# Tuning an antibody Fv against a Methanosarcina homeodomain protein

The binder covers a mostly helical face of the homeodomain phBC6A51-type domain-containing protein from Methanosarcina. A short, lysine-bearing loop runs into a helix that presents tyrosines and acidic side chains, with further helices alongside. All complexes described here are models, so every binding outcome is a prediction rather than a measurement.

Target sequence: MENFKWTPLKYRAAFLLATELKKYYEIADMLGVTVQTLWNWRQNKEFSREVKRISDAETRAWLKSRARF

Starting Fv: VH: EVQLVESGGGLVQPGGSLRLSCAASGFTFSSYYMNWVRQAPGKGLEWVSYIDSNGISIYYADSVKGRFTISRDNAKNSLYLQMNSLRAEDTAVYYCARDNLGRIGYWTISLMDYWGQGTLVTVSS VL: DIVMTQSPLSLPVTPGEPASISCRSSQSLLEVEGKSELDWYLQKPGQSPQLLIYLVSTRFSGVPDRFSGSGSGTDFTLKISRVEAEDVGVYYCMQDTEPPTFGQGTRLEIK

The two are predicted to dock like this:
Amino acid sequence: MENFKWTPLKYRAAFLLATELKKYYEIADMLGVTVQTLWNWRQNKEFSREVKRISDAETRAWLKSRARF
Amino acid sequence: EVQLVESGGGLVQPGGSLRLSCAASGFTFSSYYMNWVRQAPGKGLEWVSYIDSNGISIYYADSVKGRFTISRDNAKNSLYLQMNSLRAEDTAVYYCARDNLGRIGYWTISLMDYWGQGTLVTVSS
Amino acid sequence: DIVMTQSPLSLPVTPGEPASISCRSSQSLLEVEGKSELDWYLQKPGQSPQLLIYLVSTRFSGVPDRFSGSGSGTDFTLKISRVEAEDVGVYYCMQDTEPPTFGQGTRLEIK
């Protein structure tokens, strides 16, 4: 429970997932990890909360530029 | 009025080279990833390569690595495929396709939403 | 490299009848929020491919609601509830969980 541990790599992953409009496996390659590793981190609630927090801050500035669907 | 028009196909001998072009219009070309997808006569689709909007992230199918080079010129709204060391199995119609990245929630998605008409490459001895 | 395998390869149908096309991946297509990068394309005779369905089950703009997609893990299905003559062509599944790979195609024919 209290044993989730942030690392510099996990913070960078959360930032890239939240701010970059890139394919998932491109982000994995940038980080030097597997797609499976990124997927596993995304399942963790602390990690997902950080991705959401950053993404919500970015979304207020971004929404207009990326509405394509 | 998105338009993608491939050109540069033709007949070439094994070991030869050919450069394909894809002219884009009706959208902001520099904002989109672009793909090459090929289809051998009477066969299915095979993804060949893509290039990101800035030309930094490039991926190739294993079947073409080391022989094909994808590039783009955003000032000319053009996508290219340099094909070297051509083989009979490279005979195909080559399509360019726009890759439209977007978000649903916190998930990035990718769609090949517009395709050109294709250009035929025939590699024959 | 993920191999996509379709069945059947040829699918003759009577107009008005349902059709079902299977797509199996060589490894599980990882999901986020219950969705995988698994798309379906239709190539009508003499035409370029066109997108039908993305993210397993979401219809692309202009695609009739008789087309539906489902599945998860390694097994995915495209269904057509009532085949019409305009549905003739070759259907391909594609995954983009890793760099793209297509299934070998399913040719849907009338009769």
């Amino acid at each position: 429970m209290e044993n989730f541990k942030w690392t510099p790599l996990k913070y960078r992953a959360a930032f890239l997932l939240a701010t970059e409009l890139k394919k998932y496996y491109e982000i994995a390659d940038m980080l030097g990890v597997t797609v499976q590793t990124l997927w596993n981190w995304r399942q963790n609630k602390e990690f997902s909360r950080e991705v959401k927090r950053i993404s919500d801050a970015e979304t207020r500035a971004w929404l207009k530029s990326r509405a394509r669907f | 009025e998105v338009q993608l028009v491939e050109s540069g196909g033709g007949l070439v001998q094994p070991g030869g080279s050919l450069r394909l072009s894809c002219a884009a219009s009706g959208f902001t070309f520099s904002s989109y990833y672009m793909n090459w997808v090929r289809q051998a006569p009477g066969k299915g689709l095979e993804w060949v390569s893509y290039i990101d909007s800035n030309g930094i992230s490039i991926y190739y199918a294993d079947s073409v690595k080391g022989r094909f080079t994808i590039s783009r010129d955003n000032a000319k709204n053009s996508l290219y495929l340099q094909m070297n060391s051509l083989r009979a199995e490279d005979t195909a119609v080559y399509y360019c396709a726009r890759d439209n990245l977007g978000r649903i929630g916190y998930w990035t998605i990718s769609l090949m939403d517009y395709w050109g008409q294709g250009t035929l490459v025939t590699v024959s001895s | 490299d993920i191999v996509m395998t379709q069945s059947p390869l040829s699918l003759p149908v009577t107009p008005g009848e349902p059709a079902s096309i299977s797509c199996r991946s060589s490894q599980s297509l990882l999901e986020v929020e219950g969705k995988s990068e698994l798309d379906w394309y239709l190539q009508k005779p003499g035409q370029s491919p066109q997108l039908l369905i993305y993210l397993v089950s979401t219809r692309f703009s202009g695609v009739p609601d008789r087309f539906s997609g489902s599945g998860s893990g390694t097994d995915f299905t495209l269904k057509i509830s009532r085949v019409e003559a305009e549905d003739v062509g070759v259907y391909y599944c594609m995954q983009d969980t890793e760099p793209p790979t297509f299934g070998q195609g399913t040719r849907l024919e009338i009769k």

Binder residues carry a VH or VL label, and unlabelled residues belong to the target. Numbering is sequential along each chain and follows no antibody scheme.

At the outset, VH Asp99, VH Ser110 and VL Asp96 surround Lys23, while VH Tyr33, VH Tyr50 and VH Ser57 hydrogen-bond to Glu26. CDR-H3 lies over Leu21, and CDR-L1 reaches Trp39 and Arg42. Each mutant is compared with the baseline, the best design up to that point.

## 1. VH 33, 57, 109 and 110

VH Tyr33His, Ser57Lys, Ile109Tyr and Ser110Asp are together predicted to diminish binding sharply. The mutant cannot be placed reliably, so only the old contacts can guide us. VH Tyr33 and VH Ser57 hydrogen-bond to Glu26, and VH Ser110 to Lys23. Disturbing them all at once may outweigh the appeal of adding complementary charges.

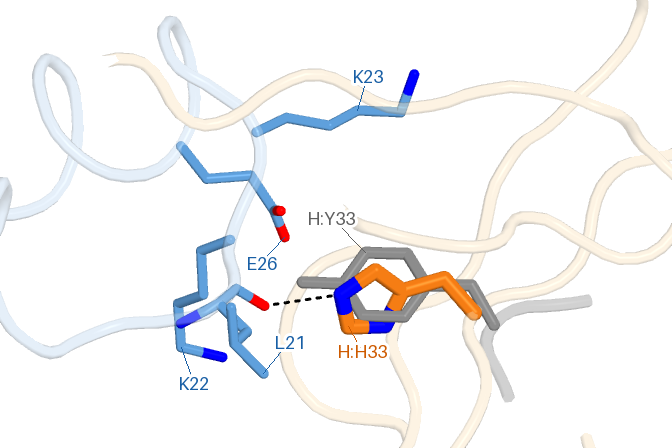
VH Tyr33His beside Leu21, Lys22, Lys23 and Glu26, with the old side chain gray, the new one orange and target residues blue. Throughout, dashed lines are the polar contacts of just the one model drawn; a bond that most other predictions lack is treated as absent in the text.

## 2. VL 32, 98 and 99

With VL Val32Tyr, Glu98Trp and Pro99Phe, predicted binding is essentially unchanged. VL Trp98 finds Val35 and VL Phe99 keeps the contact with Tyr25, but VL Tyr32 only grazes the target. Elsewhere, hydrogen bonds from VH Tyr50 to Glu26 and from VL Glu31 to Trp39 disappear, perhaps cancelling any gain. The baseline stays.

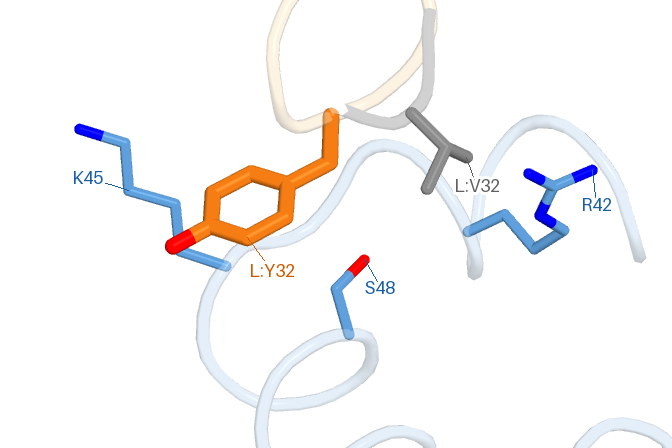
VL Val32Tyr with Arg42, Lys45 and Ser48, the old binder superimposed on the new pose.

## 3. VH 110 and VL 97 and 100

Combining VH Ser110Gly with VL Thr97Ile and Pro100Tyr is predicted to diminish binding greatly. No dependable pose emerges. Glycine lacks the hydroxyl that bonds to Lys23. Both VL residues only skim Tyr25 in the baseline, although replacing a proline could reshape CDR-L3.

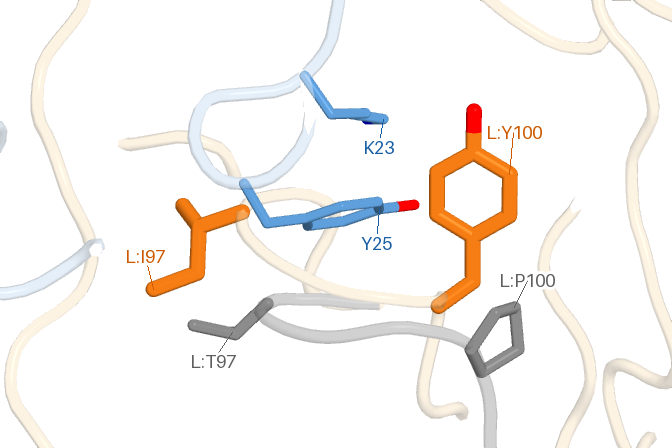
VL Thr97Ile and Pro100Tyr with Lys23 and Tyr25.

## 4. VH 50, 101, 103 and 111

The mutant carrying VH Tyr50Asp, Leu101Ser, Arg103Lys and Leu111Val is predicted to diminish binding. Its placement is uncertain, but there are plausible culprits. Aspartate puts a negative charge where VH Tyr50 bonds to Glu26, and serine gives up the nonpolar surface that VH Leu101 lays against Leu21 and Lys22.

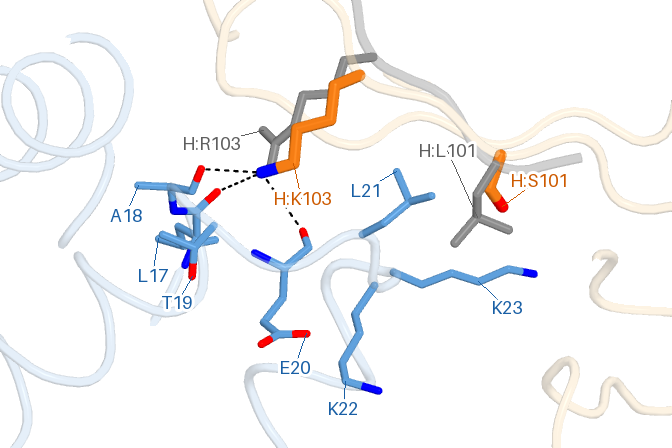
VH Arg103Lys and Leu101Ser along the target segment from Leu17 to Lys23.

## 5. VH 31, 106 and 110

VH Ser31Thr, Tyr106Asp and Ser110Leu are also predicted to diminish binding, and the model settles on no clear arrangement. In the baseline, VH Tyr106 rests against Lys52 and Ser55 and hydrogen-bonds to Asp56, which an aspartate might repel. Leucine at VH 110 cannot reproduce the hydrogen bond to Lys23.

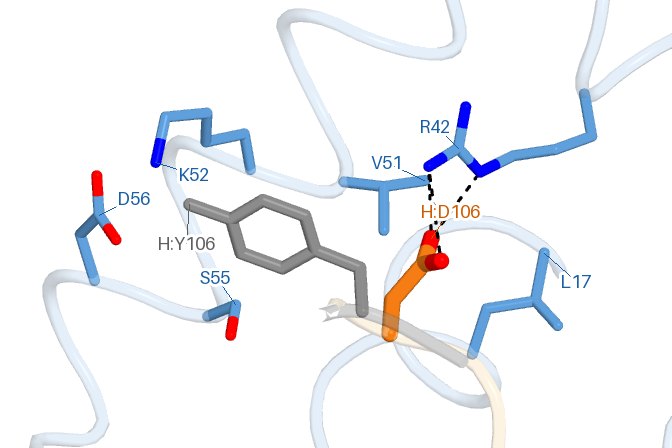
VH Tyr106Asp with Leu17, Arg42, Val51, Lys52, Ser55 and Asp56.

## 6. VH 33, 57 and 103 and VL 100

Introducing VH Tyr33Ile, Ser57Tyr and Arg103Ile with VL Pro100Gly is predicted to diminish binding severely. The new contacts cannot be read with confidence. VH Arg103 normally donates hydrogen bonds to the backbone of Leu17, Ala18 and Glu20, where a helix ends and exposes its carbonyls. An isoleucine side chain can neither do this nor replace the bond from VH Tyr33 to Glu26.

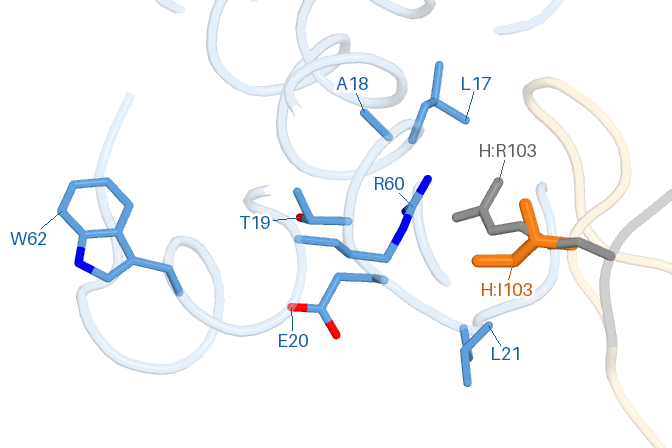
VH Arg103Ile with Leu17 through Leu21, Arg60 and Trp62.

## 7. VH 102 and 108

The pair VH Gly102Arg and Thr108Ser is predicted to boost binding. VH Ser108 trades the threonine's packing against Leu21 and Lys22 for a hydrogen bond to the Lys22 backbone, while VH Arg102 brushes Leu21 as lightly as glycine does. The smaller serine may fit the loop better, though neither mutation is tested alone. Both enter the baseline.

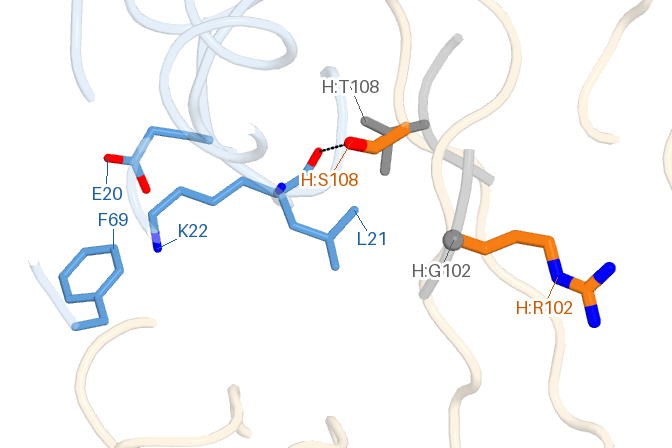
VH Thr108Ser and Gly102Arg with Glu20, Leu21, Lys22 and Phe69.

## 8. VL 30, 32, 96 and 99

Together, VL Leu30Ser, Val32Ile, Asp96Asn and Pro99Leu are predicted to boost binding further. VL Ser30 lets go of Val35 and Gln36 but keeps Trp39, VL Ile32 reaches Tyr24, and VL Leu99 stays against Tyr25. VL Asn96 gives up the salt bridge to Lys23 and the hydrogen bond to Tyr25.

VH contacts shift too. VH Trp107 gains Val51, VH Ser57 bonds to Glu26 and VH Arg103 to the Ala18 backbone, while VH Tyr50 loses its bond to Glu26 and VH Asp52 its salt bridge to Lys22. The benefit may come from the whole Fv settling differently. This mutant becomes the baseline.

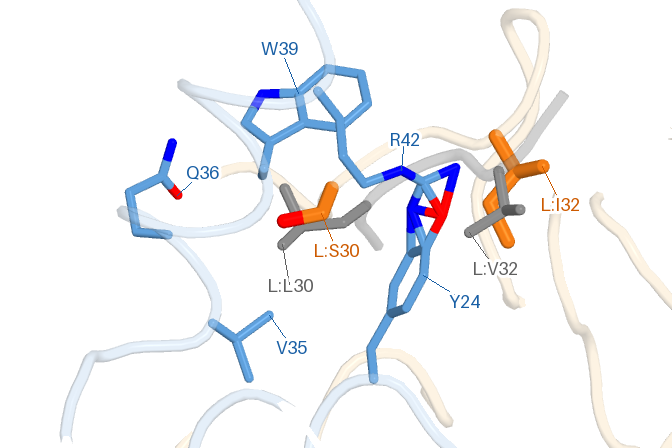
VL Leu30Ser and Val32Ile with Tyr24, Val35, Gln36, Trp39 and Arg42.

## 9. VH 103 and VL 97

VH Arg103Lys with VL Thr97Asp leaves predicted binding about where it was. Lysine keeps the backbone bond to Leu17, loses those to Ala18 and Glu20, and leans on Leu21, apparently an even exchange. VL Asp97 remains peripheral. Neither mutation is adopted here.

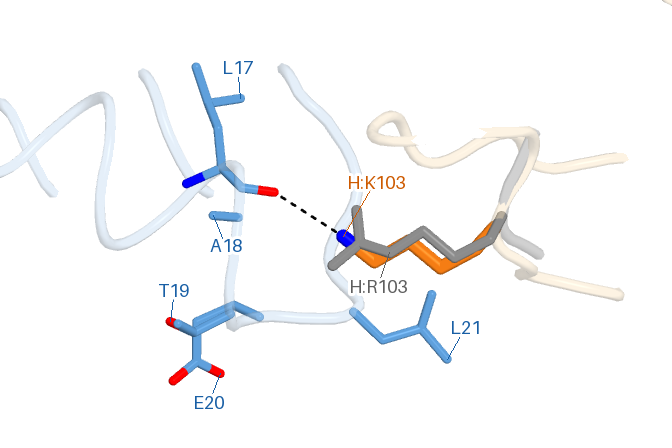
VH Arg103Lys beside the stretch from Leu17 to Leu21.

## 10. VH 59 and 101

VH Tyr59Phe and Leu101Ser are predicted to diminish binding substantially, leaving no trustworthy pose. Phenylalanine retains the ring that lies along Tyr25, Glu26 and Asp29, but lacks the hydroxyl that bonds to Asp29. Serine again removes the nonpolar cover from Leu21 and Lys22. Either loss could be responsible.

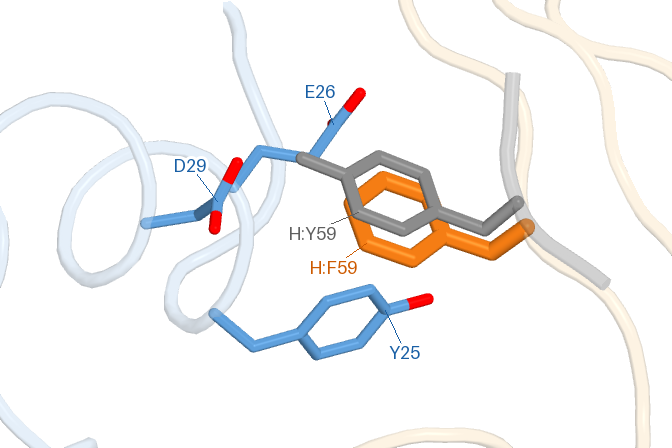
VH Tyr59Phe with Tyr25, Glu26 and Asp29.

## 11. VH 33 and 106 and VL 30

Adding VH Tyr33Leu, VH Tyr106Ser and VL Ser30Val is predicted to diminish binding. VH Leu33 still meets Lys23 but loses Glu26. VH Ser106 bonds to Arg42, abandoning Lys52, Ser55 and Asp56, and VH Trp107 slips off Val51. VL Val30 picks up Val35, which seems too little to repay the loss of the tyrosines.

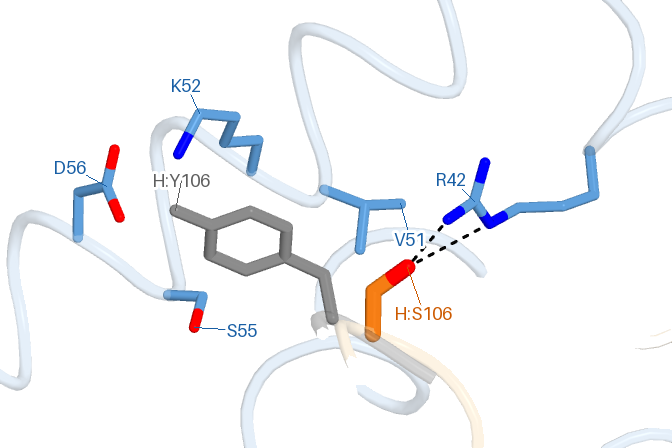
VH Tyr106Ser with Arg42, Val51, Lys52, Ser55 and Asp56.

## 12. VH 33 and 101 and VL 99

VH Tyr33Glu and Leu101Gln, joined by VL Leu99Met, are predicted to diminish binding markedly. The complex is too uncertain to inspect. A glutamate at VH 33 might attract Lys23, but it would also face Glu26, and glutamine brings a polar amide to the hydrophobic contact with Leu21.

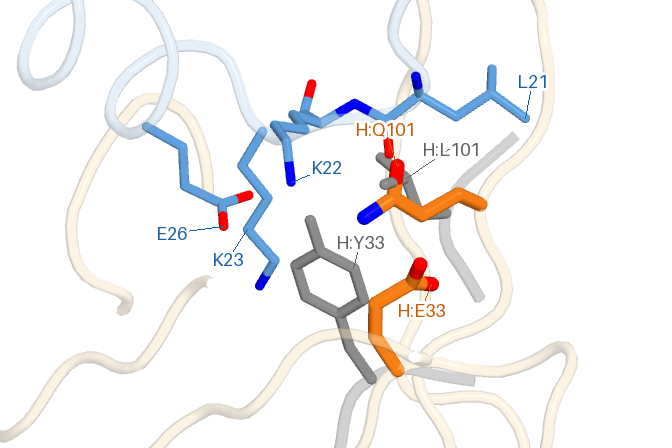
VH Leu101Gln and Tyr33Glu with Leu21, Lys22, Lys23 and Glu26.

## 13. VH 100, 103 and 109

The combination of VH Asn100Tyr, Arg103Lys and Ile109Thr is predicted to boost binding. VH Lys103 bonds to the backbone of Leu17 and Ala18 and lies against Leu21, and VL Glu31 gains a backbone hydrogen bond with Arg42. VH 100 and VH 109 make no persistent target contact before or after, so the contacts explain little. Since the lysine brought no gain in mutant 9, its companions may help by shaping CDR-H3. All three are carried forward.

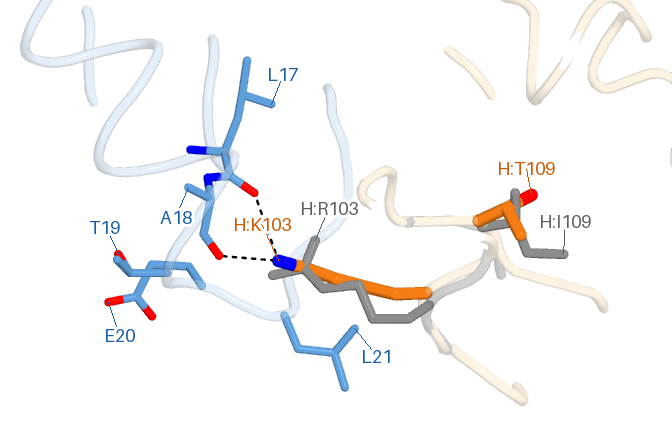
VH Arg103Lys and Ile109Thr with target residues Leu17 through Leu21.

## 14. VH 108 and VL 30 and 99

VH Ser108Asp with VL Ser30Leu and Leu99Phe is predicted to diminish binding. The contacts do not make the reason obvious. VH Ser108 touches the target only lightly in this baseline, whereas aspartate meets Leu21 and bonds to the Lys22 backbone. VL Leu30 spreads over Tyr24, Trp39 and Arg42, and VL Phe99 holds Tyr25. The visible cost is that VL Glu31 leaves Trp39.

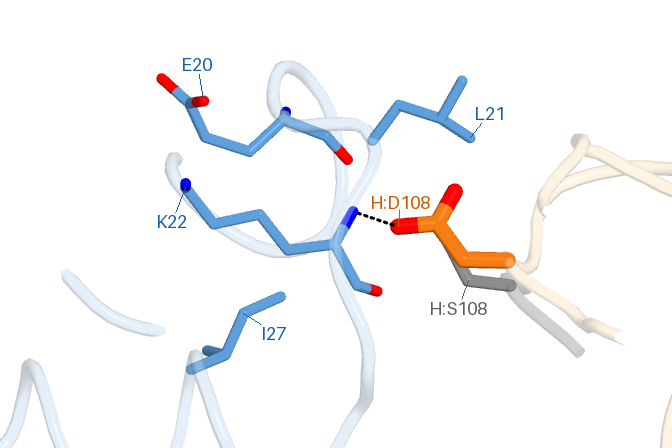
VH Ser108Asp with Glu20, Leu21, Lys22 and Ile27.

## 15. VH 59, 101 and 108

The set VH Tyr59Glu, Leu101Val and Ser108Thr is predicted to diminish binding steeply. VH Glu59 keeps Tyr25 but loses Glu26 and Asp29, plausibly through charge repulsion, and the shorter VH Val101 no longer reaches Lys22. VL Glu31 also loses its hold on Trp39 and Arg42. New bonds, including one from VH Thr108 to Tyr24 and a salt bridge from VL Glu37 to Arg42, do not appear to compensate.

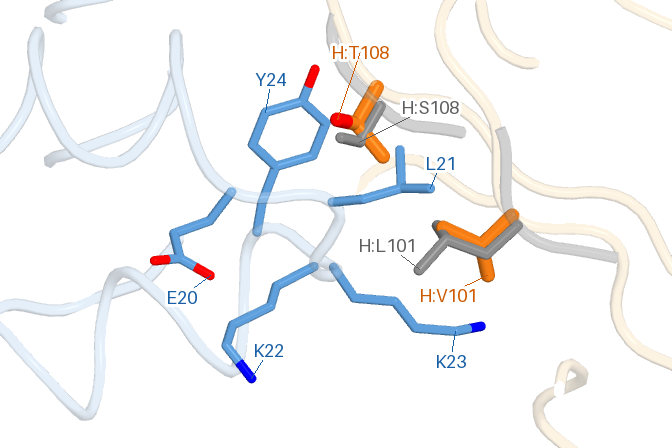
VH Ser108Thr and Leu101Val along the segment from Glu20 to Tyr24.

## 16. VH 110 and VL 29, 30 and 32

VH Ser110Glu plus VL Leu29Glu, Ser30Lys and Ile32Leu is predicted to diminish binding heavily. Yet VH Glu110 forms a salt bridge with Lys23, and VL Lys30 bonds to Gln36. VL Glu29 makes no lasting contact, and the backbone bond of VL Glu31 switches from Arg42 to Trp39. These changes hardly explain so large a drop; crowding near Lys23 or a distorted CDR-L1 might.

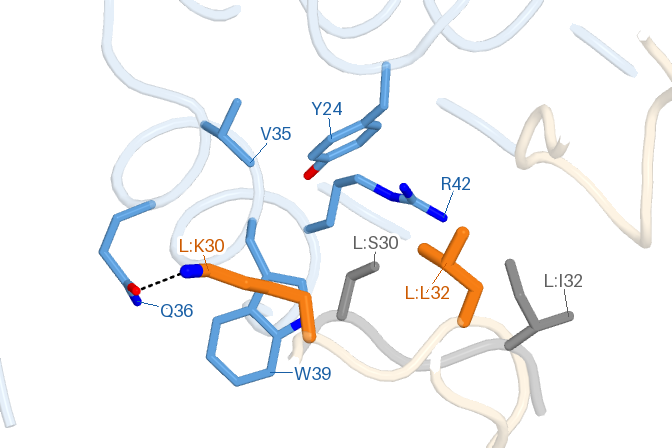
VL Ser30Lys and Ile32Leu with Tyr24, Val35, Gln36, Trp39 and Arg42.

## 17. VH 33 and 103 and VL 97

With VH Tyr33Phe, VH Lys103Gln and VL Thr97Gly, the mutant is predicted to diminish binding considerably. It finds no convincing position on the target. Phenylalanine removes the hydroxyl that serves Glu26, and glutamine removes the positive charge from the helix end at Leu17 and Ala18. Both look conservative, but each may take away just the group that matters.

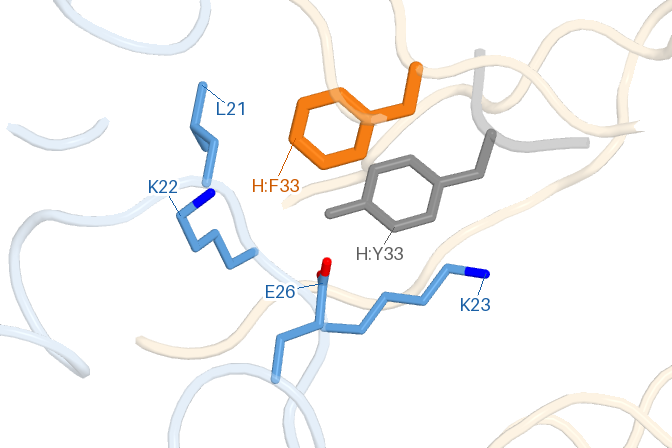
VH Tyr33Phe with Leu21, Lys22, Lys23 and Glu26.

## 18. VH 107 and 108 and VL 97 and 99

VH Trp107Lys and Ser108Val with VL Thr97Ile and Leu99Ile are predicted to diminish binding drastically. The tryptophan spans Leu17, Arg42, Ser48 and Val51, whereas lysine only grazes the like-charged Arg42. VH Lys103 also loses its bond to Leu17. VH Val108 meets Leu21, VL Ile97 reaches Trp39 and VL Ile99 keeps Tyr25, so the missing indole is the likeliest cause.

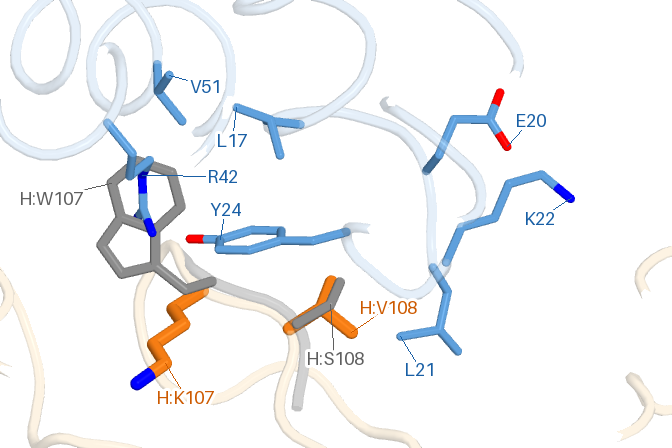
VH Trp107Lys and Ser108Val with Leu17, Glu20, Leu21, Lys22, Tyr24, Arg42 and Val51.

## The resulting design and what the target wants

The best design is mutant 13. It accumulates VH Asn100Tyr, Gly102Arg, Arg103Lys, Thr108Ser and Ile109Thr with VL Leu30Ser, Val32Ile, Asp96Asn and Pro99Leu. It is predicted to bind far better than the starting Fv, with moderate confidence in the modeled interface.

Final Fv: VH: EVQLVESGGGLVQPGGSLRLSCAASGFTFSSYYMNWVRQAPGKGLEWVSYIDSNGISIYYADSVKGRFTISRDNAKNSLYLQMNSLRAEDTAVYYCARDYLRKIGYWSTSLMDYWGQGTLVTVSS VL: DIVMTQSPLSLPVTPGEPASISCRSSQSLSEIEGKSELDWYLQKPGQSPQLLIYLVSTRFSGVPDRFSGSGSGTDFTLKISRVEAEDVGVYYCMQNTELPTFGQGTRLEIK

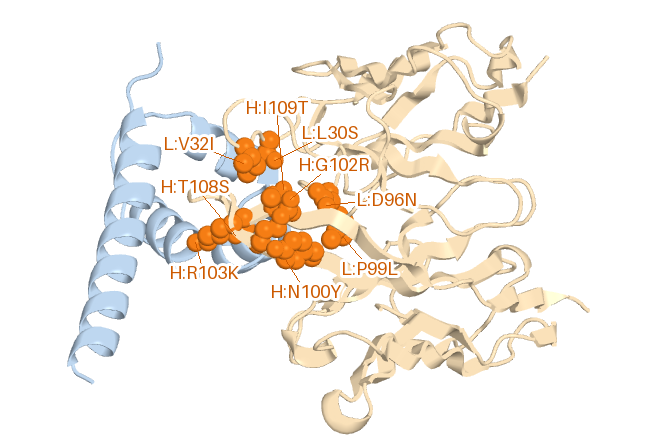
The whole final complex, with the target pale blue, the binder pale orange and side chains that differ from the start as orange spheres.

Because mutations always come in groups, the preferences at individual positions are inferences. Around Lys23, Glu26 and Asp29, the predictions favor tyrosines at VH 33, 50 and 59, which offer rings for packing and hydroxyls for the acids. They also favor serines at VH 57 and 110, bonding to Glu26 and Lys23 respectively, with VH Asp99 supplying the salt bridge to Lys23.

In CDR-H3, they favor leucine at VH 101 over Leu21 and Lys22, a lysine or arginine at VH 103 for the helix end, and a small serine at VH 108. Large aromatics suit the neighboring helices, with VH Tyr106 against Lys52 and Ser55 and VH Trp107 between Leu17 and Val51. On the VL side, the favored arrangement has VL Ser30 and VL Glu31 against Trp39, and a nonpolar residue at VL 99 against Tyr25.

The predictions argue against placing acids opposite Glu26, Asp29 or Asp56, stripping the hydroxyl from VH Tyr33 or VH Tyr59, and shrinking the aromatics of CDR-H3. They also caution against judging a mutation by one new contact, since a mutant can gain a salt bridge and fare much worse, or lose one and improve.